The binder covered a surface of a bacterial MmcQ/YjbR family DNA-binding protein where strands, loops and a short stretch of helix came together. Aromatic side chains lay exposed there, bordered by lysines and arginines, and the 76-residue minibinder laid two of its helices across them.

Target sequence: MTGKQFSELALSFPGTETVPHFERIGFKISGRRMFATYLEKDNSCNIFFTPAEQRLFCKMSKSGIYPVPNKWGEKGATTFDLNTVDMSLVREALYSAYNTVLNSFPKK

Starting binder sequence: SKKVKKTLRKLKDSLEDYEEFLKEQDDNEEDIKEFLSLALDEFMKSVSGFSKKDRKIMRKEAKKILKKIFKRLLAQ

The predicted pose of the binder on its target:
């Protein structure tokens, strides 16, 4: 899928907006944290999962879905290769991460 | 320089988004340091096209921004 398709998909969820994030485009719910980023350089995205979500989605594509290879990946940040992963799977993943942020409790 | 200042402003905005994620974590001081170190590394990669002189300035200023964020996160 293209970066334009990814952005339209991420922005299709209510209350979502873009923000600059280094050399990436970030996607967040207004007033909340980012749940995904897009990198044009290699046509990939990072989706911020819980560990349970990360395990689920990584099993669905060993070559196309993998943890970020550092501390962020240990906390659930997961890379999707948009050149290989199906759009329906990306939609499912984005919706899962979006709902996690949407349903988060107020900060202590 | 104007380009350097603009780039540092974008960094500050990006780091404020990361600060929000980090506030949600039950991370200890070591984990926070590692997250911020990784953010600095990502920033320095994103400015690899700047001169060596400008990159030195950017690294120094980025460390100041990260130090403020680190202090805010520890104060919680």
């Amino acid at each position: 899928m293209t970066g334009k398709q990814f952005s339209e998909l991420a922005l299709s969820f209510p209350g979502t907006e873009t923000v600059p994030h280094f050399e990436r485009i970030g996607f967040k719910i207004s007033g909340r944290r980012m749940f995904a980023t897009y990198l044009e350089k290699d046509n990939s995205c990072n989706i911020f999962f819980t560990p349970a979500e990360q395990r689920l989605f990584c099993k669905m594509s060993k070559s196309g879905i993998y943890p970020v290879p550092n501390k962020w990946g240990e906390k659930g940040a997961t890379t999707f290769d948009l050149n290989t992963v199906d759009m329906s799977l990306v939609r499912e993943a984005l919706y899962s991460a979006y709902n996690t942020v949407l349903n988060s409790f107020p900060k202590k | 320089s104007k380009k350097v200042k603009k780039t540092l402003r974008k960094l500050k905005d990006s780091l404020e988004d990361y600060e929000e994620f980090l506030k949600e974590q039950d991370d200890n001081e070591e984990d926070i340091k590692e997250f911020l170190s990784l953010a600095l590394d990502e920033f320095m990669k994103s400015v690899s096209g700047f001169s060596k002189k400008d990159r030195k300035i950017m690294r120094k200023e980025a460390k100041k921004i990260l130090k403020k964020i680190f202090k805010r996160l520890l104060a919680q």

At one end of the site, target F22 sat among binder L11, S14, Y18, E42 and F43. At the other, target W72 met binder Y18, F21, L22, F35 and L38. Acidic binder residues paired with the target's R24, K28, R33, K71, K75 and K107.

All structures and outcomes here came from computational predictions of the interface, and none was confirmed by experiment. Each mutant carried substitutions in the binder and was compared with its parent, the best design up to that point.

## Mutant 1: K10->N and L15->F

Substituting K10->N and L15->F in the first helix gave a far better predicted binder. K10 had made no steady contact, whereas N10 rested against target P20. L15 had only grazed target F22, and the larger F15 packed against it. A second ring may have filled out the pocket around F22, and losing a lysine may have suited this basic surface, but neither substitution was tested alone. Both were carried forward.

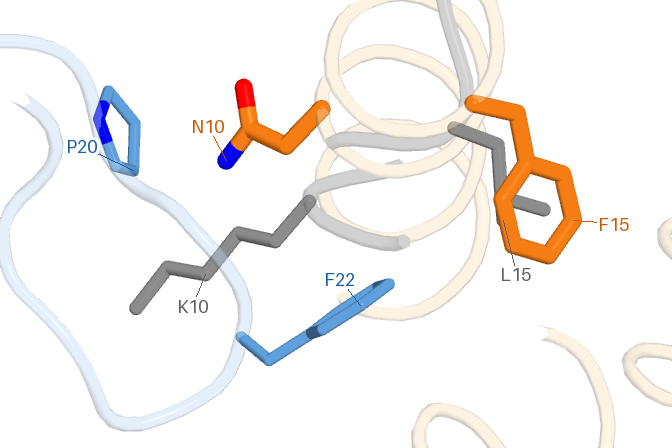
L15->F and K10->N beside target P20 and F22, with old side chains in gray, new ones in orange and target residues in blue. Each close-up shows one of several predicted models, with close polar atoms joined by dashes; the text goes by what most predictions agree on, which may be fewer bonds.

## Mutant 2: F43->L

With F43->L in the second helix, the design ranked far lower than the parent. F43 had packed against target F22, which the leucine scarcely reached. Since leucine is also hydrophobic, the result suggested that this position needed the reach or flat face of a ring. The parent kept F43.

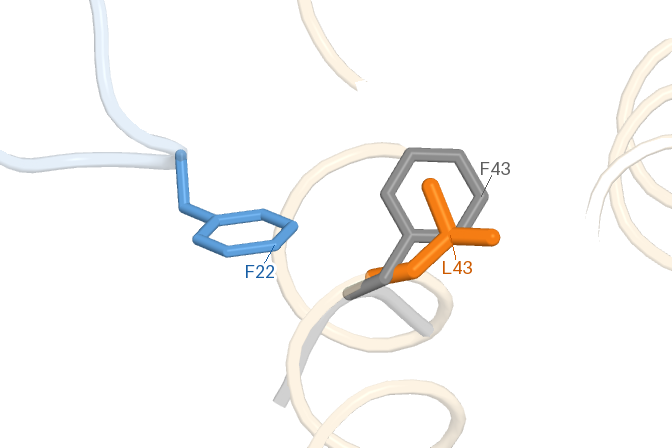
F43->L next to target F22.

## Mutant 3: L22->I and D27->A

The pair L22->I, in the first helix, and D27->A, in the following loop, ranked higher. Isoleucine stayed against target W72, as leucine had, while alanine gave up the salt bridge from D27 to target K75 and made no lasting contact. That bridge was apparently dispensable, or its loss was outweighed by a better fit at position 22; the contacts alone did not explain the gain. This mutant became the parent.

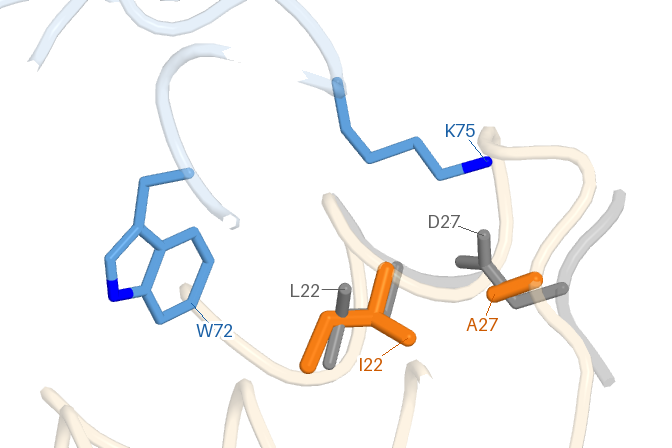
L22->I and D27->A with target W72 and K75.

## Mutant 4: I22->V

Shortening the side chain with I22->V produced a poorer predicted binder. Valine still touched target W72, but with one carbon fewer than isoleucine or leucine, it probably filled the space beside the ring less well. Elsewhere, binder S14 traded its hydrogen bond to target H21 for one to the backbone of target P20, and binder S46 met target E23. I22 was retained.

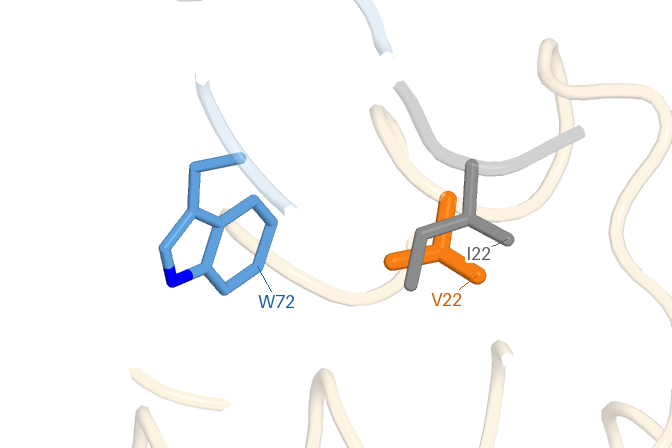
I22->V beside target W72.

## Mutant 5: E24->Q and E42->M

Combining E24->Q in the first helix with E42->M in the second made the design rank far lower. Q24 still lay against target R33, but a hydrogen bond replaced the salt bridge. M42 kept the contact with target F22 and lost the salt bridge to target R24. A new backbone hydrogen bond from binder F35 to target W72 did not compensate. The loss of charge pairing was the likely cause, although the cost could not be divided between the two sites. Both glutamates stayed.

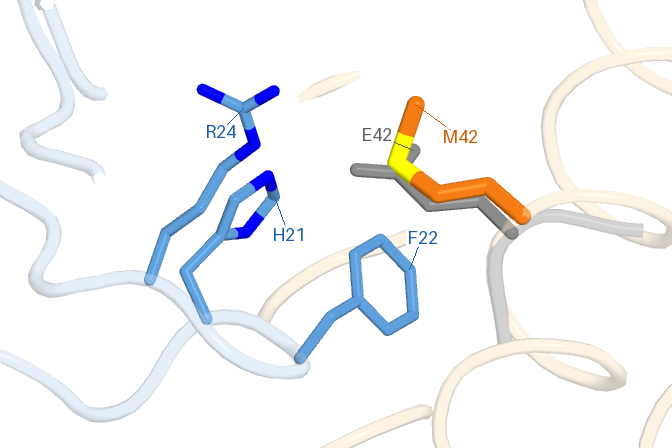
E42->M among target H21, F22 and R24.

## Mutant 6: F35->W

The second-helix substitution F35->W ranked lower. Tryptophan touched the same target residues as phenylalanine, K71, W72 and K75, so the larger ring found no new partner. It may have been too bulky to settle between the target's tryptophan and lysines. The parent was unchanged.

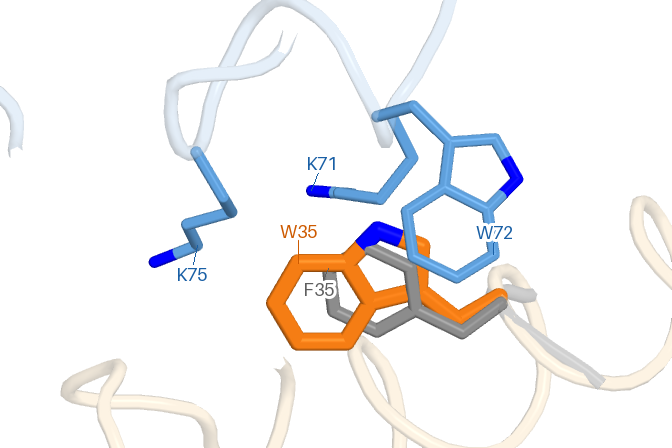
F35->W against target K71, W72 and K75.

## Mutant 7: D17->Q and F35->W

When D17->Q in the first helix accompanied F35->W, the result was a far poorer predicted binder. D17 had formed salt bridges with target K28 and K107 and lain against R33 and M34. Q17 touched target K28 and M34 and hydrogen-bonded to the M34 backbone, but the salt bridges were gone. W35 again kept the neighbors of F35, and binder S14 gained contacts with target P20 and H21.

Because F35->W alone had cost less in the same parent, the further drop pointed to D17->Q. A neutral amide seemed a weak replacement for a carboxylate beside these lysines. Neither substitution was kept.

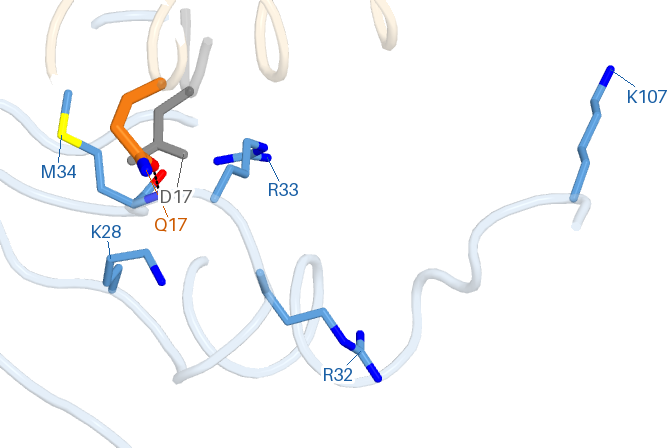
D17->Q with target K28, R32, R33, M34 and K107.

## Mutant 8: Q25->Y

Placing Q25->Y in the loop between the helices sent the design far lower in rank. Q25 had leaned on target K75. Tyrosine kept that contact, reached target P51 and hydrogen-bonded to the backbone of target F49 and K75. These added contacts did not explain the outcome. Fitting the ring there may have strained the loop, and Q25 remained.

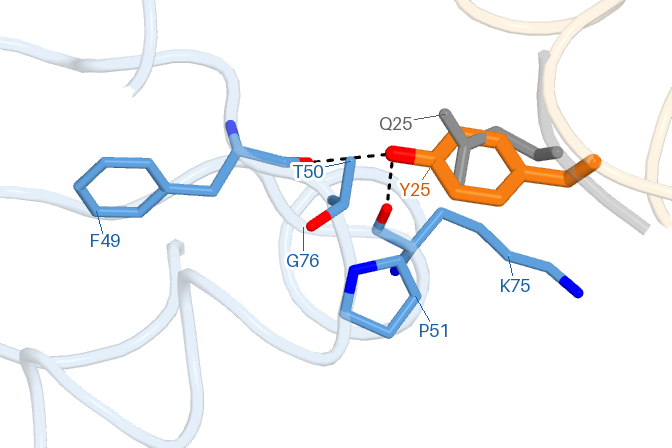
Q25->Y near target F49, P51 and K75.

## Mutant 9: N10->I and D17->V

A far poorer predicted binder came from N10->I and D17->V, both in the first helix. I10 touched target P20 as asparagine had. V17 retained only target M34, losing R33 and the salt bridges to K28 and K107. Other interactions slipped too, including the hydrogen bond from binder S14 to target H21 and the salt bridge from binder D31 to target K75. N10->I may have contributed, but the result agreed with mutant 7 in suggesting that position 17 needed its charge. The mutant was set aside.

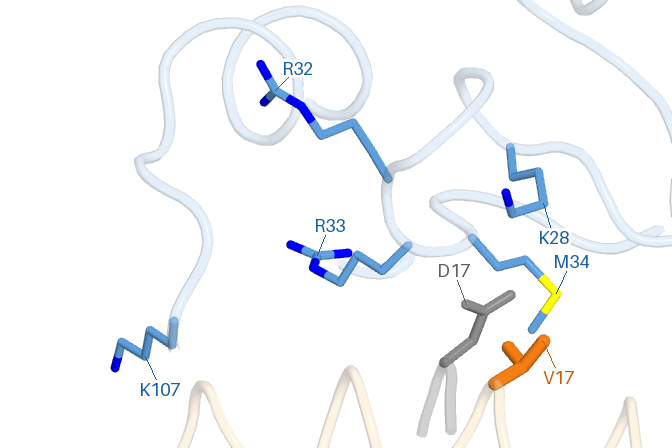
D17->V facing target K28, R33, M34 and K107.

## Mutant 10: F35->L

F35->L yielded a better predicted binder. Leucine preserved the packing with target K71, W72 and K75, and its backbone formed a hydrogen bond to W72. Binder F21 gained contact with target K75, while binder E34 lost a salt bridge to target K71. With tryptophan below phenylalanine and leucine above it, a compact hydrophobic side chain seemed to let the helix seat more comfortably. L35 became part of the parent.

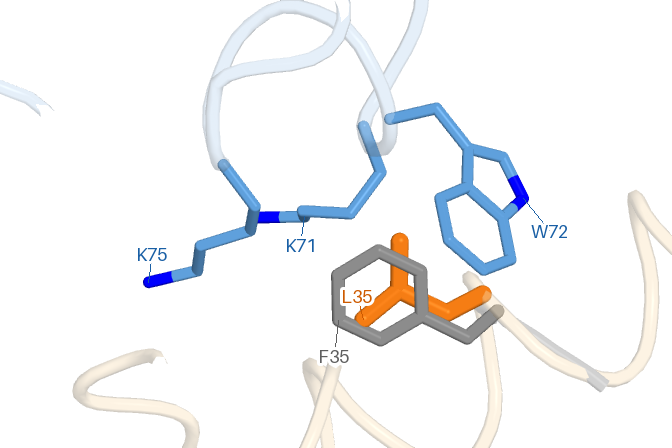
F35->L beside target K71, W72 and K75.

## Mutant 11: F21->M and E24->W

The mutant carrying F21->M and E24->W in the first helix ranked lower. F21 had been nestled among target R33, F48, F49, W72, K75 and G76. Methionine picked up M34 but lost F49, K75 and G76. W24 kept touching target R33 and spread onto V101, S104, F105 and P106, at the price of the salt bridge. Binder K23 also made backbone hydrogen bonds to target K107 and K108, while binder N10, S14 and D17 each lost an interaction. The new contacts near the target's C-terminus apparently did not repay the losses within the site, and neither substitution was adopted.

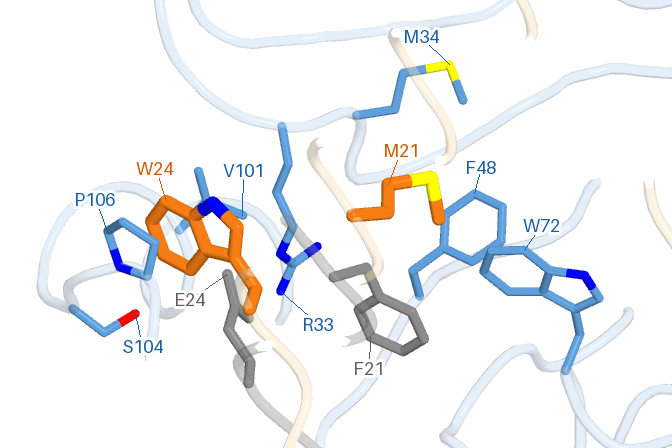
F21->M and E24->W with target R33, M34, F48, W72, V101, S104 and P106.

## Mutant 12: S14->M and E42->A

Together, S14->M in the first helix and E42->A in the second made a poorer predicted binder. M14 lay against target H21 and F22 but lacked serine's hydrogen bond to H21. A42 still touched F22 and could not pair with target R24. Binder F15 and Y18 also lost contact with target F22, and binder N10 with target P20, as though methionine had crowded its neighbors away. Either substitution could have been responsible, and the parent stood.

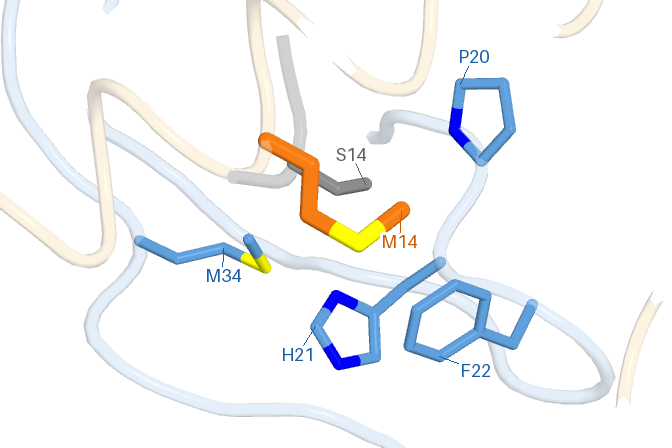
S14->M near target P20, H21, F22 and M34.

## Mutant 13: E20->L and K45->S

With E20->L in the first helix and K45->S in the second, the design ranked about level with the parent. L20 kept the contact with target R33 and added K107. S45 removed a positive charge from near target K41 and had no steady partner. Unlike D17, E24 and E42, E20 had formed no salt bridge in this parent, which may explain why its replacement was tolerated, although opposing effects could also have canceled. The parent was retained.

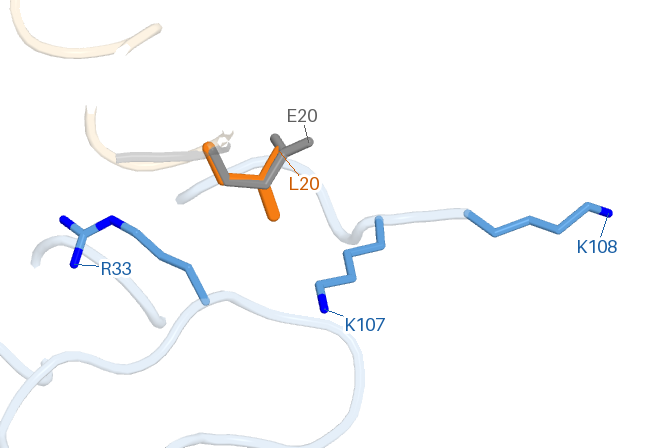
E20->L beside target R33, K107 and K108.

## Mutant 14: L35->N

L35->N ranked lower. Asparagine touched target K71 and W72 but lost the contact with K75 and the backbone hydrogen bond to W72. Binder E34 regained its salt bridge to target K71, without rescuing the design. Asparagine is close to leucine in size, so the drop suggested that nonpolar character mattered against the tryptophan ring and the hydrocarbon stems of the lysines. L35 stayed.

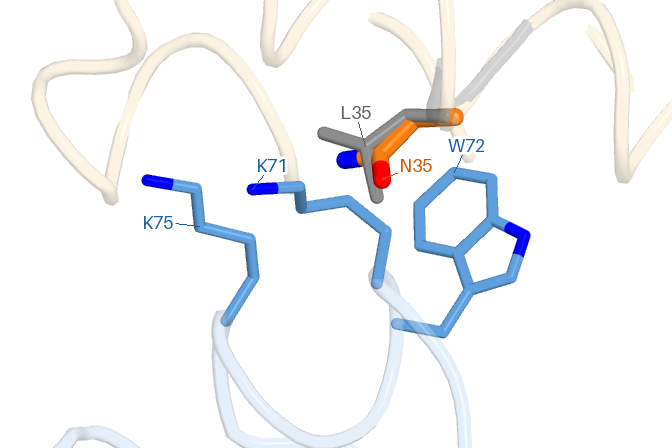
L35->N with target K71, W72 and K75.

## Mutant 15: S14->F and L35->D

Introducing S14->F and L35->D, one in each helix, gave a far poorer predicted binder. In the parent, S14 had engaged target H21 and F22, and L35 had lain against target K71, W72 and K75. The mutant could not be placed reliably on the target, so its contacts could not be read. A bulky ring in a small space and a charge against a nonpolar patch were both plausible causes. Neither substitution was carried forward.

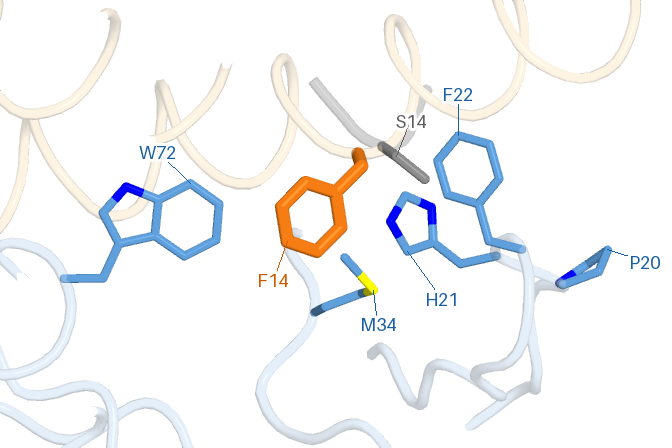
S14->F shown with target P20, H21, F22, M34 and W72.

## Mutant 16: L11->F and F21->Y

The first-helix pair L11->F and F21->Y ranked lower than the parent. F11 touched target F22, as leucine had. Y21 kept target R33, F48, F49 and W72, but exchanged packing against K75 and G76 for hydrogen bonds to the backbone of F49, K75 and A77. Burying a hydroxyl means stripping away its water, a cost those bonds may not have covered. Alternatively, F11 may have crowded the residues around target F22. The parent kept L11 and F21.

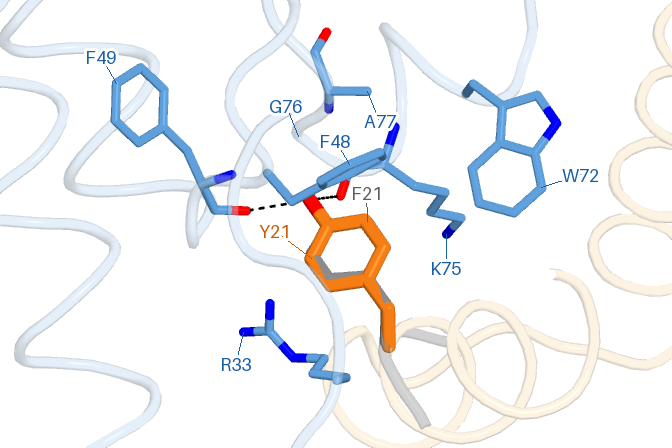
F21->Y among target R33, F48, F49, W72, K75, G76 and A77.

## The resulting design and its interface

Mutant 10 was the best design overall. It carried K10->N, L15->F, L22->I, D27->A and F35->L, had a confidently modelled interface, and was a far better predicted binder than the starting design.

Final binder sequence: SKKVKKTLRNLKDSFEDYEEFIKEQDANEEDIKELLSLALDEFMKSVSGFSKKDRKIMRKEAKKILKKIFKRLLAQ

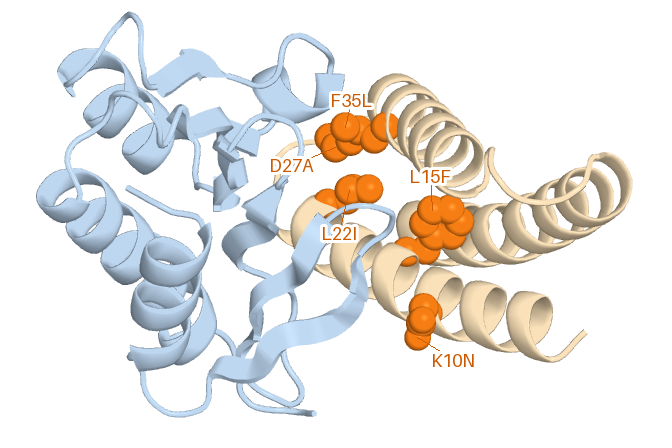
The whole final complex, with the target in pale blue, the binder in pale orange and side chains that differ from the start as orange spheres.

The predictions favored close hydrophobic packing around the target's F22 and W72. Around F22, that meant a ring at binder position 43, supported by L11 and F15, with a small hydrogen-bonding serine at 14 beside target H21. Around W72, it meant phenylalanine at binder position 21, isoleucine rather than valine at 22, and leucine rather than an aromatic or polar residue at 35. Binder Y18 touched both target rings but was never varied. Along the basic border, the predictions favored acidic residues at binder positions 17, 24 and 42, facing target K28, R33 and R24. The evidence was most direct at positions 17, 22, 35 and 43, while the other preferences rested on paired substitutions.

The predictions argued against neutralizing those acids, shrinking the side chains at 22 and 43, and adding bulk at 14, 25 or 35. On this surface they favored side chains of fitting size and complementary charge over those that simply reached more of the target.